Engineer: A phenylalanine on a target helix offers its ring to the binder, near a loop that presents an alanine. The target is an SCP2 domain-containing protein from Mycolicibacterium goodii, and the binder is a nanobody.

Target sequence: MLREQITALAGAANTRRVAGWTGAVAIVVGEHHWVTCVVGPSAVELSDRSITAPTTLRASSFAALHRWLIDGVDYTHLVASGEFTVLGVYFDVLLLSKVLGLRPDRKASVSR

Starting nanobody: EVQLVESGGGLVQAGGSLRLSCVASGIIVEFSVLAWYRQPPGNERDWVATIGGDRTYYADSVKGRFTVSRDNAKNTLYLQMNSLEPEDTATYYCWDVFEEIWGQGTLVTVSS

Folding the sequences together gives this model.
Amino acid sequence: MLREQITALAGAANTRRVAGWTGAVAIVVGEHHWVTCVVGPSAVELSDRSITAPTTLRASSFAALHRWLIDGVDYTHLVASGEFTVLGVYFDVLLLSKVLGLRPDRKASVSR
Amino acid sequence: EVQLVESGGGLVQAGGSLRLSCVASGIIVEFSVLAWYRQPPGNERDWVATIGGDRTYYADSVKGRFTVSRDNAKNTLYLQMNSLEPEDTATYYCWDVFEEIWGQGTLVTVSS
């Protein structure tokens, strides 16, 4: 279940990977708020209430969220396909993905 | 390869100002999330400030005194440090959040 998965990812989050960034990303499916991820200095908290966030990640469907949270598809691929839309500051979704462990660092030998 | 090179450290009297530079190669500073950390003598590295997109973030201990900025044409990150205190004495490092790469550091000493 998607809610259990994102709860587990938030519980295992490593906020040191994002260098003091704090923020919030509202995740919306279609027109309906699903969950807001609130990234504090040492923890990620989830809110079921629609709270003000500088950035919204809109998924076209719960299937798109499944591809991201369960299947491990990088969110940038989902943006390119039109399954995700980022409203606001695009760095926030990248930083959220990194703090949740959904964006492994594998660039060392290839980035040349 | 990704390289970050800090400069601008030195000896300064309390109440003074100093600007640090971090010149990057192998990344584009404009599209990166970059941070300043500092390591006081005998202590661990502490987060100071982060810049990504149009957003900046500061540790409580430096808010209002330090300003992080960048010059995209020079591919350079800056830290403007005002109202310096002896507690600001440290080796200052820049760090790339996504590449997880450190610079070599520049020493700042604030005398009473």

How do they meet?

Analyst: All structures and binding effects here are predictions, with no binder made or tested. Numbering runs sequentially along each chain, without an antibody scheme. The phenylalanine is target F91, which forms a hydrophobic patch with L94 and L95, flanked by charged D92 and K98. The target loop runs from A19 to T22, and binder framework residues Y37 and W47 rest against A19. Each design is compared with the template, the best design so far.

Engineer: Take T50W with F98V. Binder T50, in CDR2, hydrogen-bonds to the target's A19 backbone, while F98, in CDR3, lies against target F91, L94 and L95.

Analyst: The pair is predicted to impair binding, and no reliable pose emerges. Tryptophan may crowd the loop, or valine may be too short for the patch. The starting sequence remains the template.

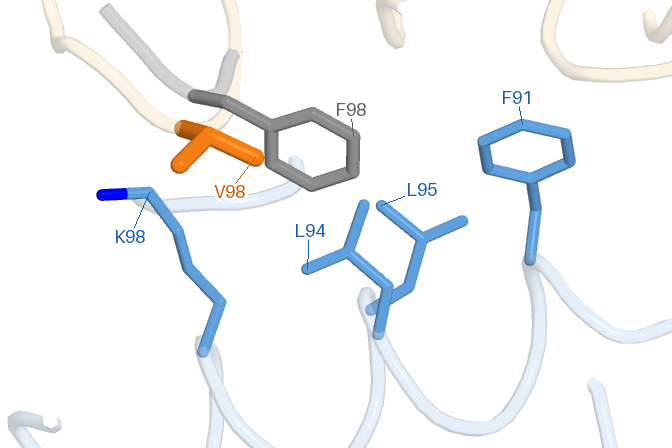
F98V near target F91, L94, L95 and K98, with the old side chain gray, the new one orange and target residues blue. Here and below, any dashes link polar atoms that lie close in one sampled model; the text counts only contacts that most of the models share.

Engineer: What about F98M with E99M? Binder F98 covers that patch, and its neighbor E99 has no lasting target contact.

Analyst: Predicted binding is greatly improved, and this becomes the template. M98 lies against target F91 and L94, M99 grazes R106, and binder V97 gains contact with target V18. Flexible methionine may let CDR3 settle better, though neither edit can be credited alone.

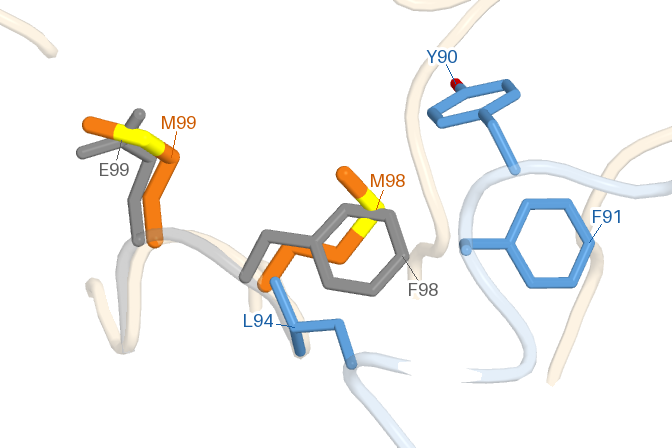
F98M and E99M near target Y90, F91 and L94, with the old binder laid onto the new pose.

Engineer: Then R55I with M99D? In CDR2, R55 rests on target V89 and forms a salt bridge with D92, while M99 only brushes target R106.

Analyst: The predicted effect is strongly negative, with no dependable pose. Isoleucine cannot form the salt bridge, a plausible cause, but the added aspartate could also contribute.

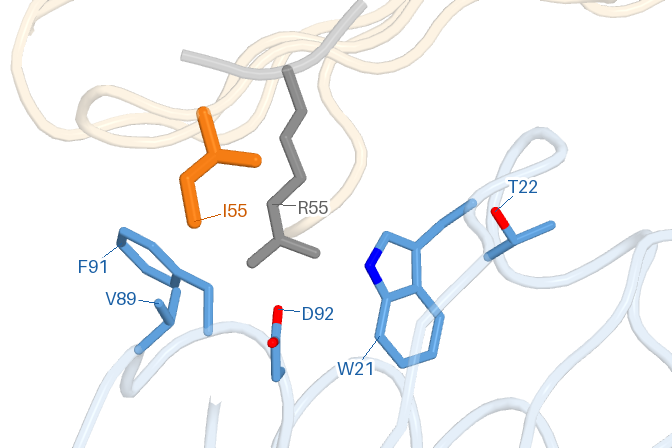
R55I near target V89, F91 and D92.

Engineer: And R55M alone, replacing the same partner of target V89 and D92?

Analyst: It is expected to reduce affinity sharply, and the model finds no convincing pose. Methionine keeps much of arginine's length but none of its charge, so hydrophobic contact alone seems insufficient here.

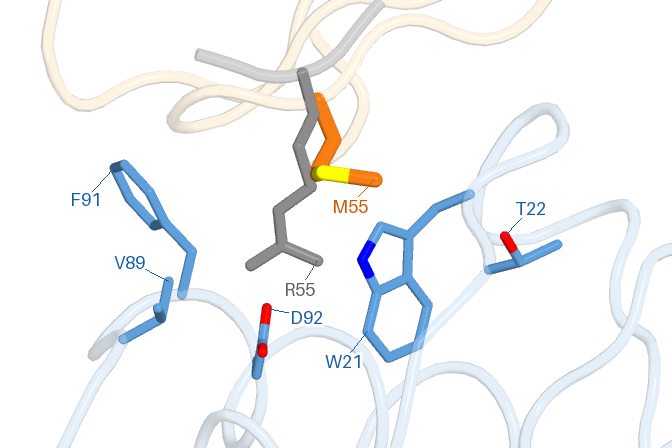
R55M beside target V89, F91 and D92.

Engineer: Consider F31W with G52Y. CDR1's F31 skims target Y90, and CDR2's G52 skims target F91.

Analyst: Together they are computed to be unfavorable. W31 grazes target F91, while Y52 contacts W21, V89, F91 and L95 and hydrogen-bonds to D92. Binder E100 gains contacts with target D105 and K107, but V97 loses V18. The richer contacts don't explain the result, although the bulk may displace CDR3.

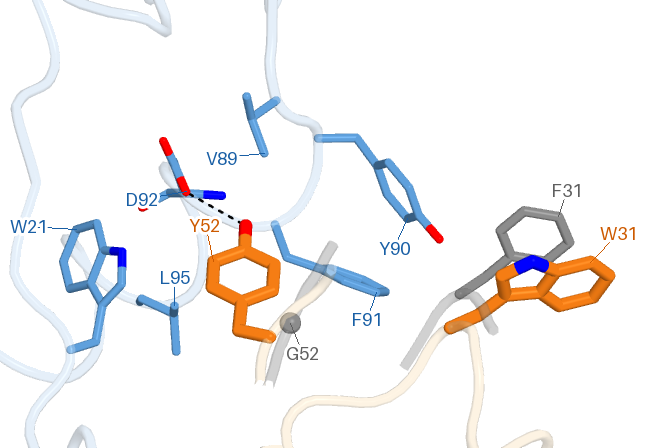
G52Y and F31W near target W21, Y90, F91, D92 and L95.

Engineer: How about T50Y with Y57T? T50 bonds to the target's A19 backbone. Y57, also in CDR2, lies on target G20 and W21 and hydrogen-bonds to the T22 backbone.

Analyst: Predicted binding is heavily reduced, and the pose is uncertain. Both edits face the target loop, where one may add too much bulk and the other remove a useful ring.

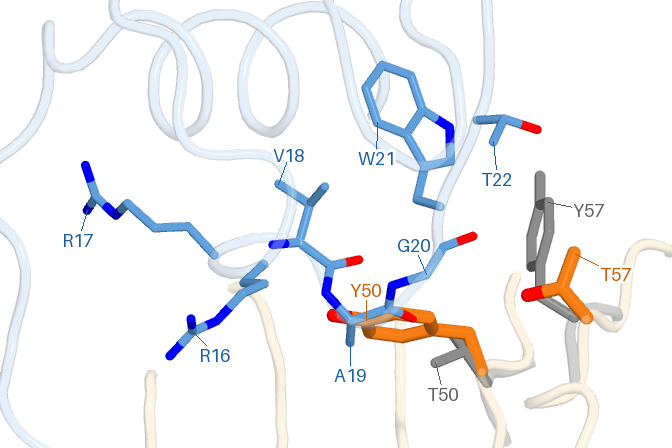
T50Y and Y57T laid onto the earlier pose, beside target A19, G20, W21 and T22.

Engineer: Now A35Y with Y57N. A35, in CDR1, just reaches target A19, and Y57 covers G20 through T22.

Analyst: This design is predicted to impair binding severely and has no trustworthy pose. Tyrosine may not fit beside target A19, and asparagine offers the loop little flat surface.

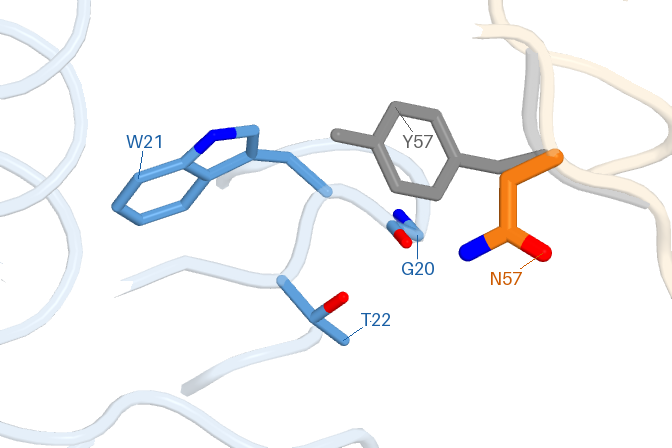
Y57N laid onto the earlier pose, near target G20, W21 and T22.

Engineer: What if Y57N comes with R55V, changing both the ring on the target loop and the salt bridge to target D92?

Analyst: The combination is computed to be highly unfavorable, again without a settled pose. Losing arginine could suffice, judging by R55M, so this says little about position 57.

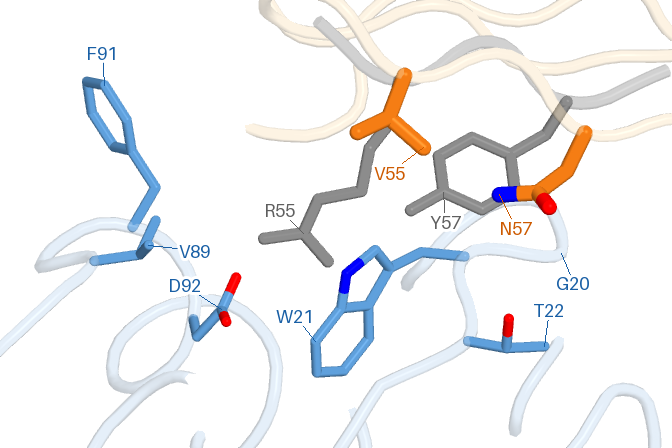
Y57N and R55V near target W21, T22, V89 and D92.

Engineer: Next is A35S with E100Y. A35 brushes target A19, while CDR3's E100 forms a salt bridge with target K98 and rests against R106.

Analyst: A large loss of affinity is expected, and no pose is well supported. Removing an acid from between basic target residues looks more costly than adding serine's hydroxyl, but this design cannot separate them.

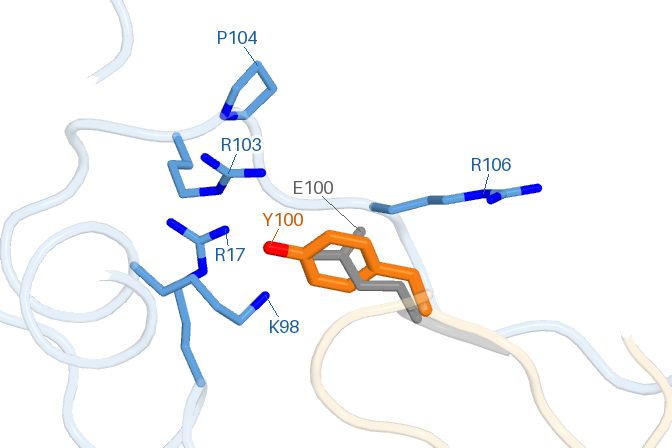
E100Y laid onto the earlier pose, near target R17, K98 and R106.

Engineer: And F31L with Y57N? F31 has only faint contact with target Y90, and Y57 lies along the target loop.

Analyst: Here too the predicted effect is strongly negative. L31 grazes target F91, and N57 hardly reaches G20, W21 and T22. That thinner contact suggests the ring matters, though F31L may share responsibility.

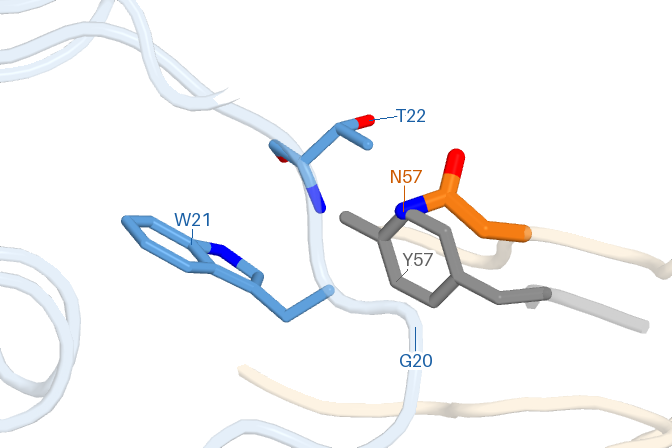
Y57N beside target G20, W21 and T22.

Engineer: R55K keeps the positive charge at the residue that meets target V89 and D92. How does it fare?

Analyst: Predicted binding is reduced. The pose shifts, and K55 holds no lasting target contact. Charge alone appears insufficient: arginine's longer reach and forked, hydrogen-bonding tip probably suit target D92 better.

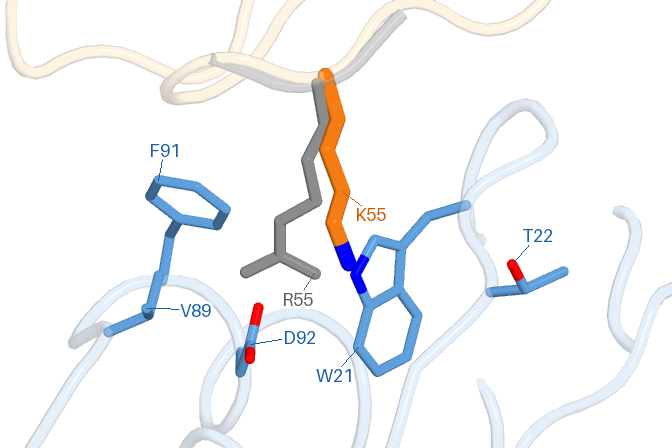
R55K near target V89, F91 and D92.

Engineer: Take G52P with V97L. G52 skims target F91, and CDR3's V97 sits against target V18.

Analyst: They are expected to reduce affinity. P52 lightly meets target W21, F91 and L95, and L97 contacts V18, L95 and K98. Binder T50 also gains packing on target A19, and E100 on D105. That puts acid beside acid, a possible cost, but the contacts offer no clear explanation.

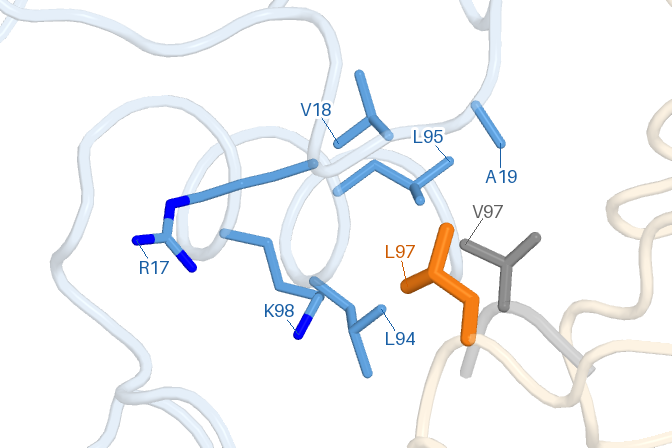
V97L among target V18, L94, L95 and K98.

Engineer: What of Y57E with V97K? Y57 covers the target loop, and V97 touches target V18.

Analyst: Predicted binding is far weaker, with no credible pose. Both edits put charge where nonpolar surfaces met, and lysine may also be repelled by target K98.

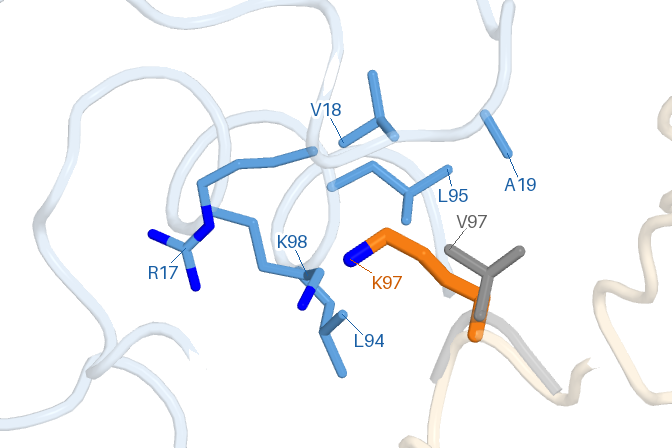
V97K laid onto the earlier pose, near target V18, L95 and K98.

Engineer: And G52R by itself, where glycine only just reaches target F91?

Analyst: It is predicted to impair binding greatly, leaving the pose unresolved. A long, charged side chain probably fits poorly against the hydrophobic patch, even with target D92 nearby.

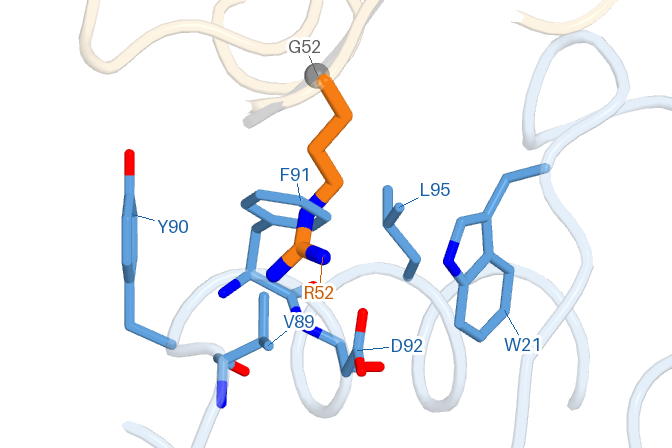
G52R laid onto the earlier pose, near target F91, D92 and L95.

Engineer: Then G52A with Y57K, changing the glycine beside target F91 and the ring on target G20 and W21?

Analyst: That pair is computed to be very unfavorable and yields no reliable pose. Alanine adds little bulk, so losing the ring seems the likelier cause, though neither edit is isolated.

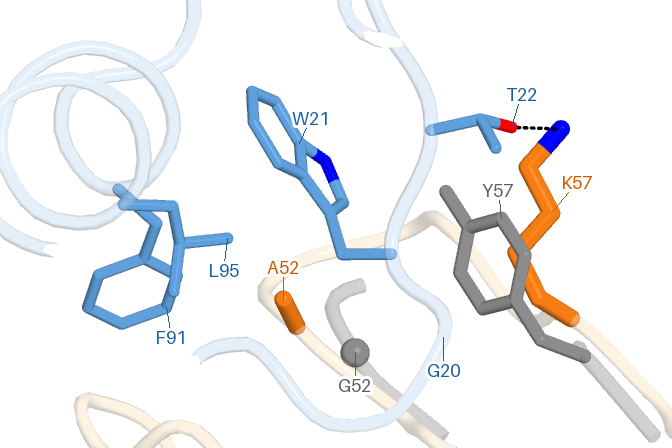
Y57K and G52A near target G20, W21, T22, F91 and L95.

Engineer: What does E100Y do alone, in place of the glutamate that meets target K98 and R106?

Analyst: Expected affinity falls steeply, and the model cannot place the binder with confidence. This edit therefore does harm without A35S, most likely because tyrosine cannot replace the salt bridge.

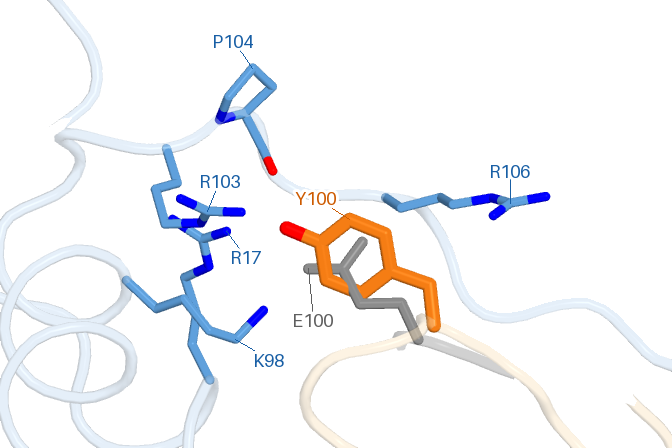
E100Y laid onto the earlier pose, beside target K98, R103 and R106.

Engineer: Consider G52P with Y57F. G52 grazes target F91, while Y57 lies on G20 and W21 and bonds to the T22 backbone.

Analyst: These are predicted to improve binding and become part of the template. P52 sits against target F91 and L95, and F57 against W21 and T22, without the hydrogen bond. Binder V33 gains target L95, T50 packs against A19, and V97 trades V18 for K98. Proline may fill a small hydrophobic gap while phenylalanine preserves the ring. Since G52P with V97L fared worse, proline's value may depend on its companions.

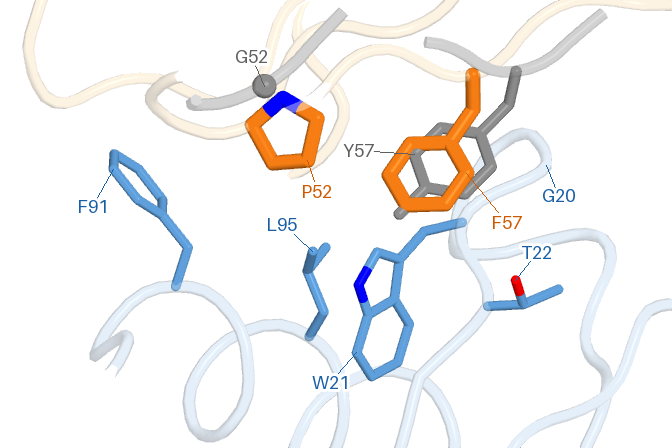
Y57F and G52P near target W21, T22, F91 and L95.

Engineer: How about E30G with T50V? E30, in CDR1, brushes target F91, and T50 both touches A19 and bonds to its backbone.

Analyst: The predicted effect is negative, and large. G30 still grazes target F91, and V50 contacts A19, G20 and W21 but has no hydroxyl for the bond. Binder W47 loses its hydrogen bond to target A19, and V97 its backbone bond to K98. Polar anchoring seems worth more than added packing, although glycine could also loosen CDR1.

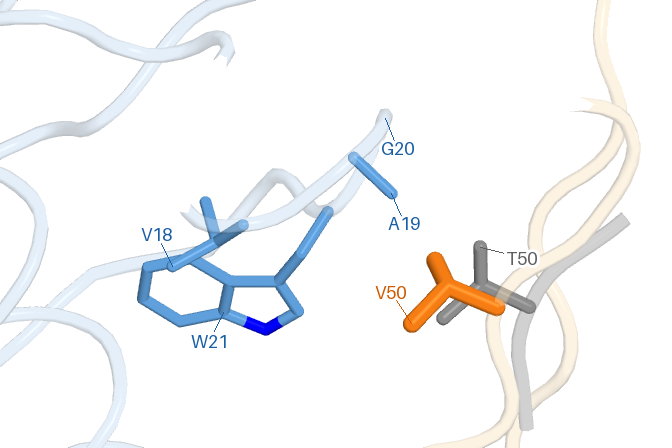
T50V near target V18, A19, G20 and W21.

Engineer: And W95Y? Binder W95, in CDR3, touched target A19 at the start but has no persistent contact in the template.

Analyst: It is expected to enhance affinity and is carried forward. Y95 makes no lasting target contact either, but binder V97 regains target V18. The effect is presumably indirect, perhaps because a smaller ring lets CDR3 settle.

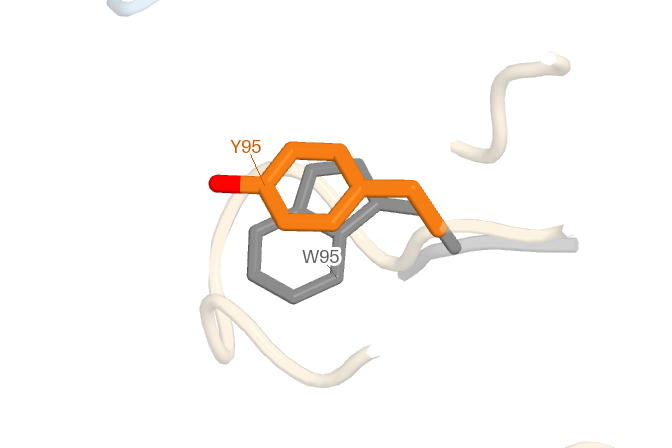
W95Y, with no target residue close enough to be drawn.

Engineer: Which design comes out best overall?

Analyst: That last one, carrying G52P, Y57F, W95Y, F98M and E99M. Its predicted binding is far better than the starting nanobody's, and its interface is modelled with confidence.

Final sequence: EVQLVESGGGLVQAGGSLRLSCVASGIIVEFSVLAWYRQPPGNERDWVATIPGDRTFYADSVKGRFTVSRDNAKNTLYLQMNSLEPEDTATYYCYDVMMEIWGQGTLVTVSS

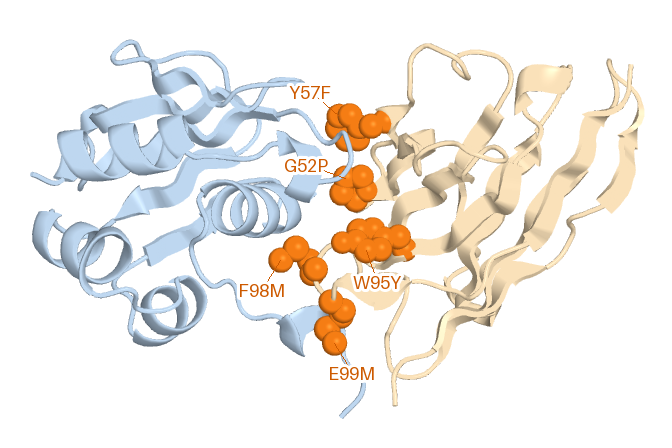
The final complex, with the target pale blue, the binder pale orange and side chains that differ from the start as orange spheres.

Engineer: So what does this target want from a binder?

Analyst: The predictions favor compact or flexible hydrophobic side chains on its helical patch: binder V33 and P52 against target F91 and L95, M98 against L94 and K98, and V97 against V18 and K98. At the target loop, they favor Y37, W47 and T50 around A19, with W47 and T50 hydrogen-bonding to its backbone, and an aromatic ring at binder position 57 over W21 and T22.

They also favor an acid at binder position 100 for target K98, beside M99, which makes a backbone hydrogen bond with target R106. Behind the interface, tyrosine is preferred to tryptophan at binder position 95. Arginine is favored at binder position 55, although its salt bridge to target D92 is not among the final model's steady contacts.

The clearest things to avoid are replacing R55, removing the E100 charge and putting arginine at position 52. Paired edits also argue, less firmly, against replacing T50, losing the ring at 57, or adding bulk at 35 or charge at 97. Extra contacts alone do not ensure better predicted binding.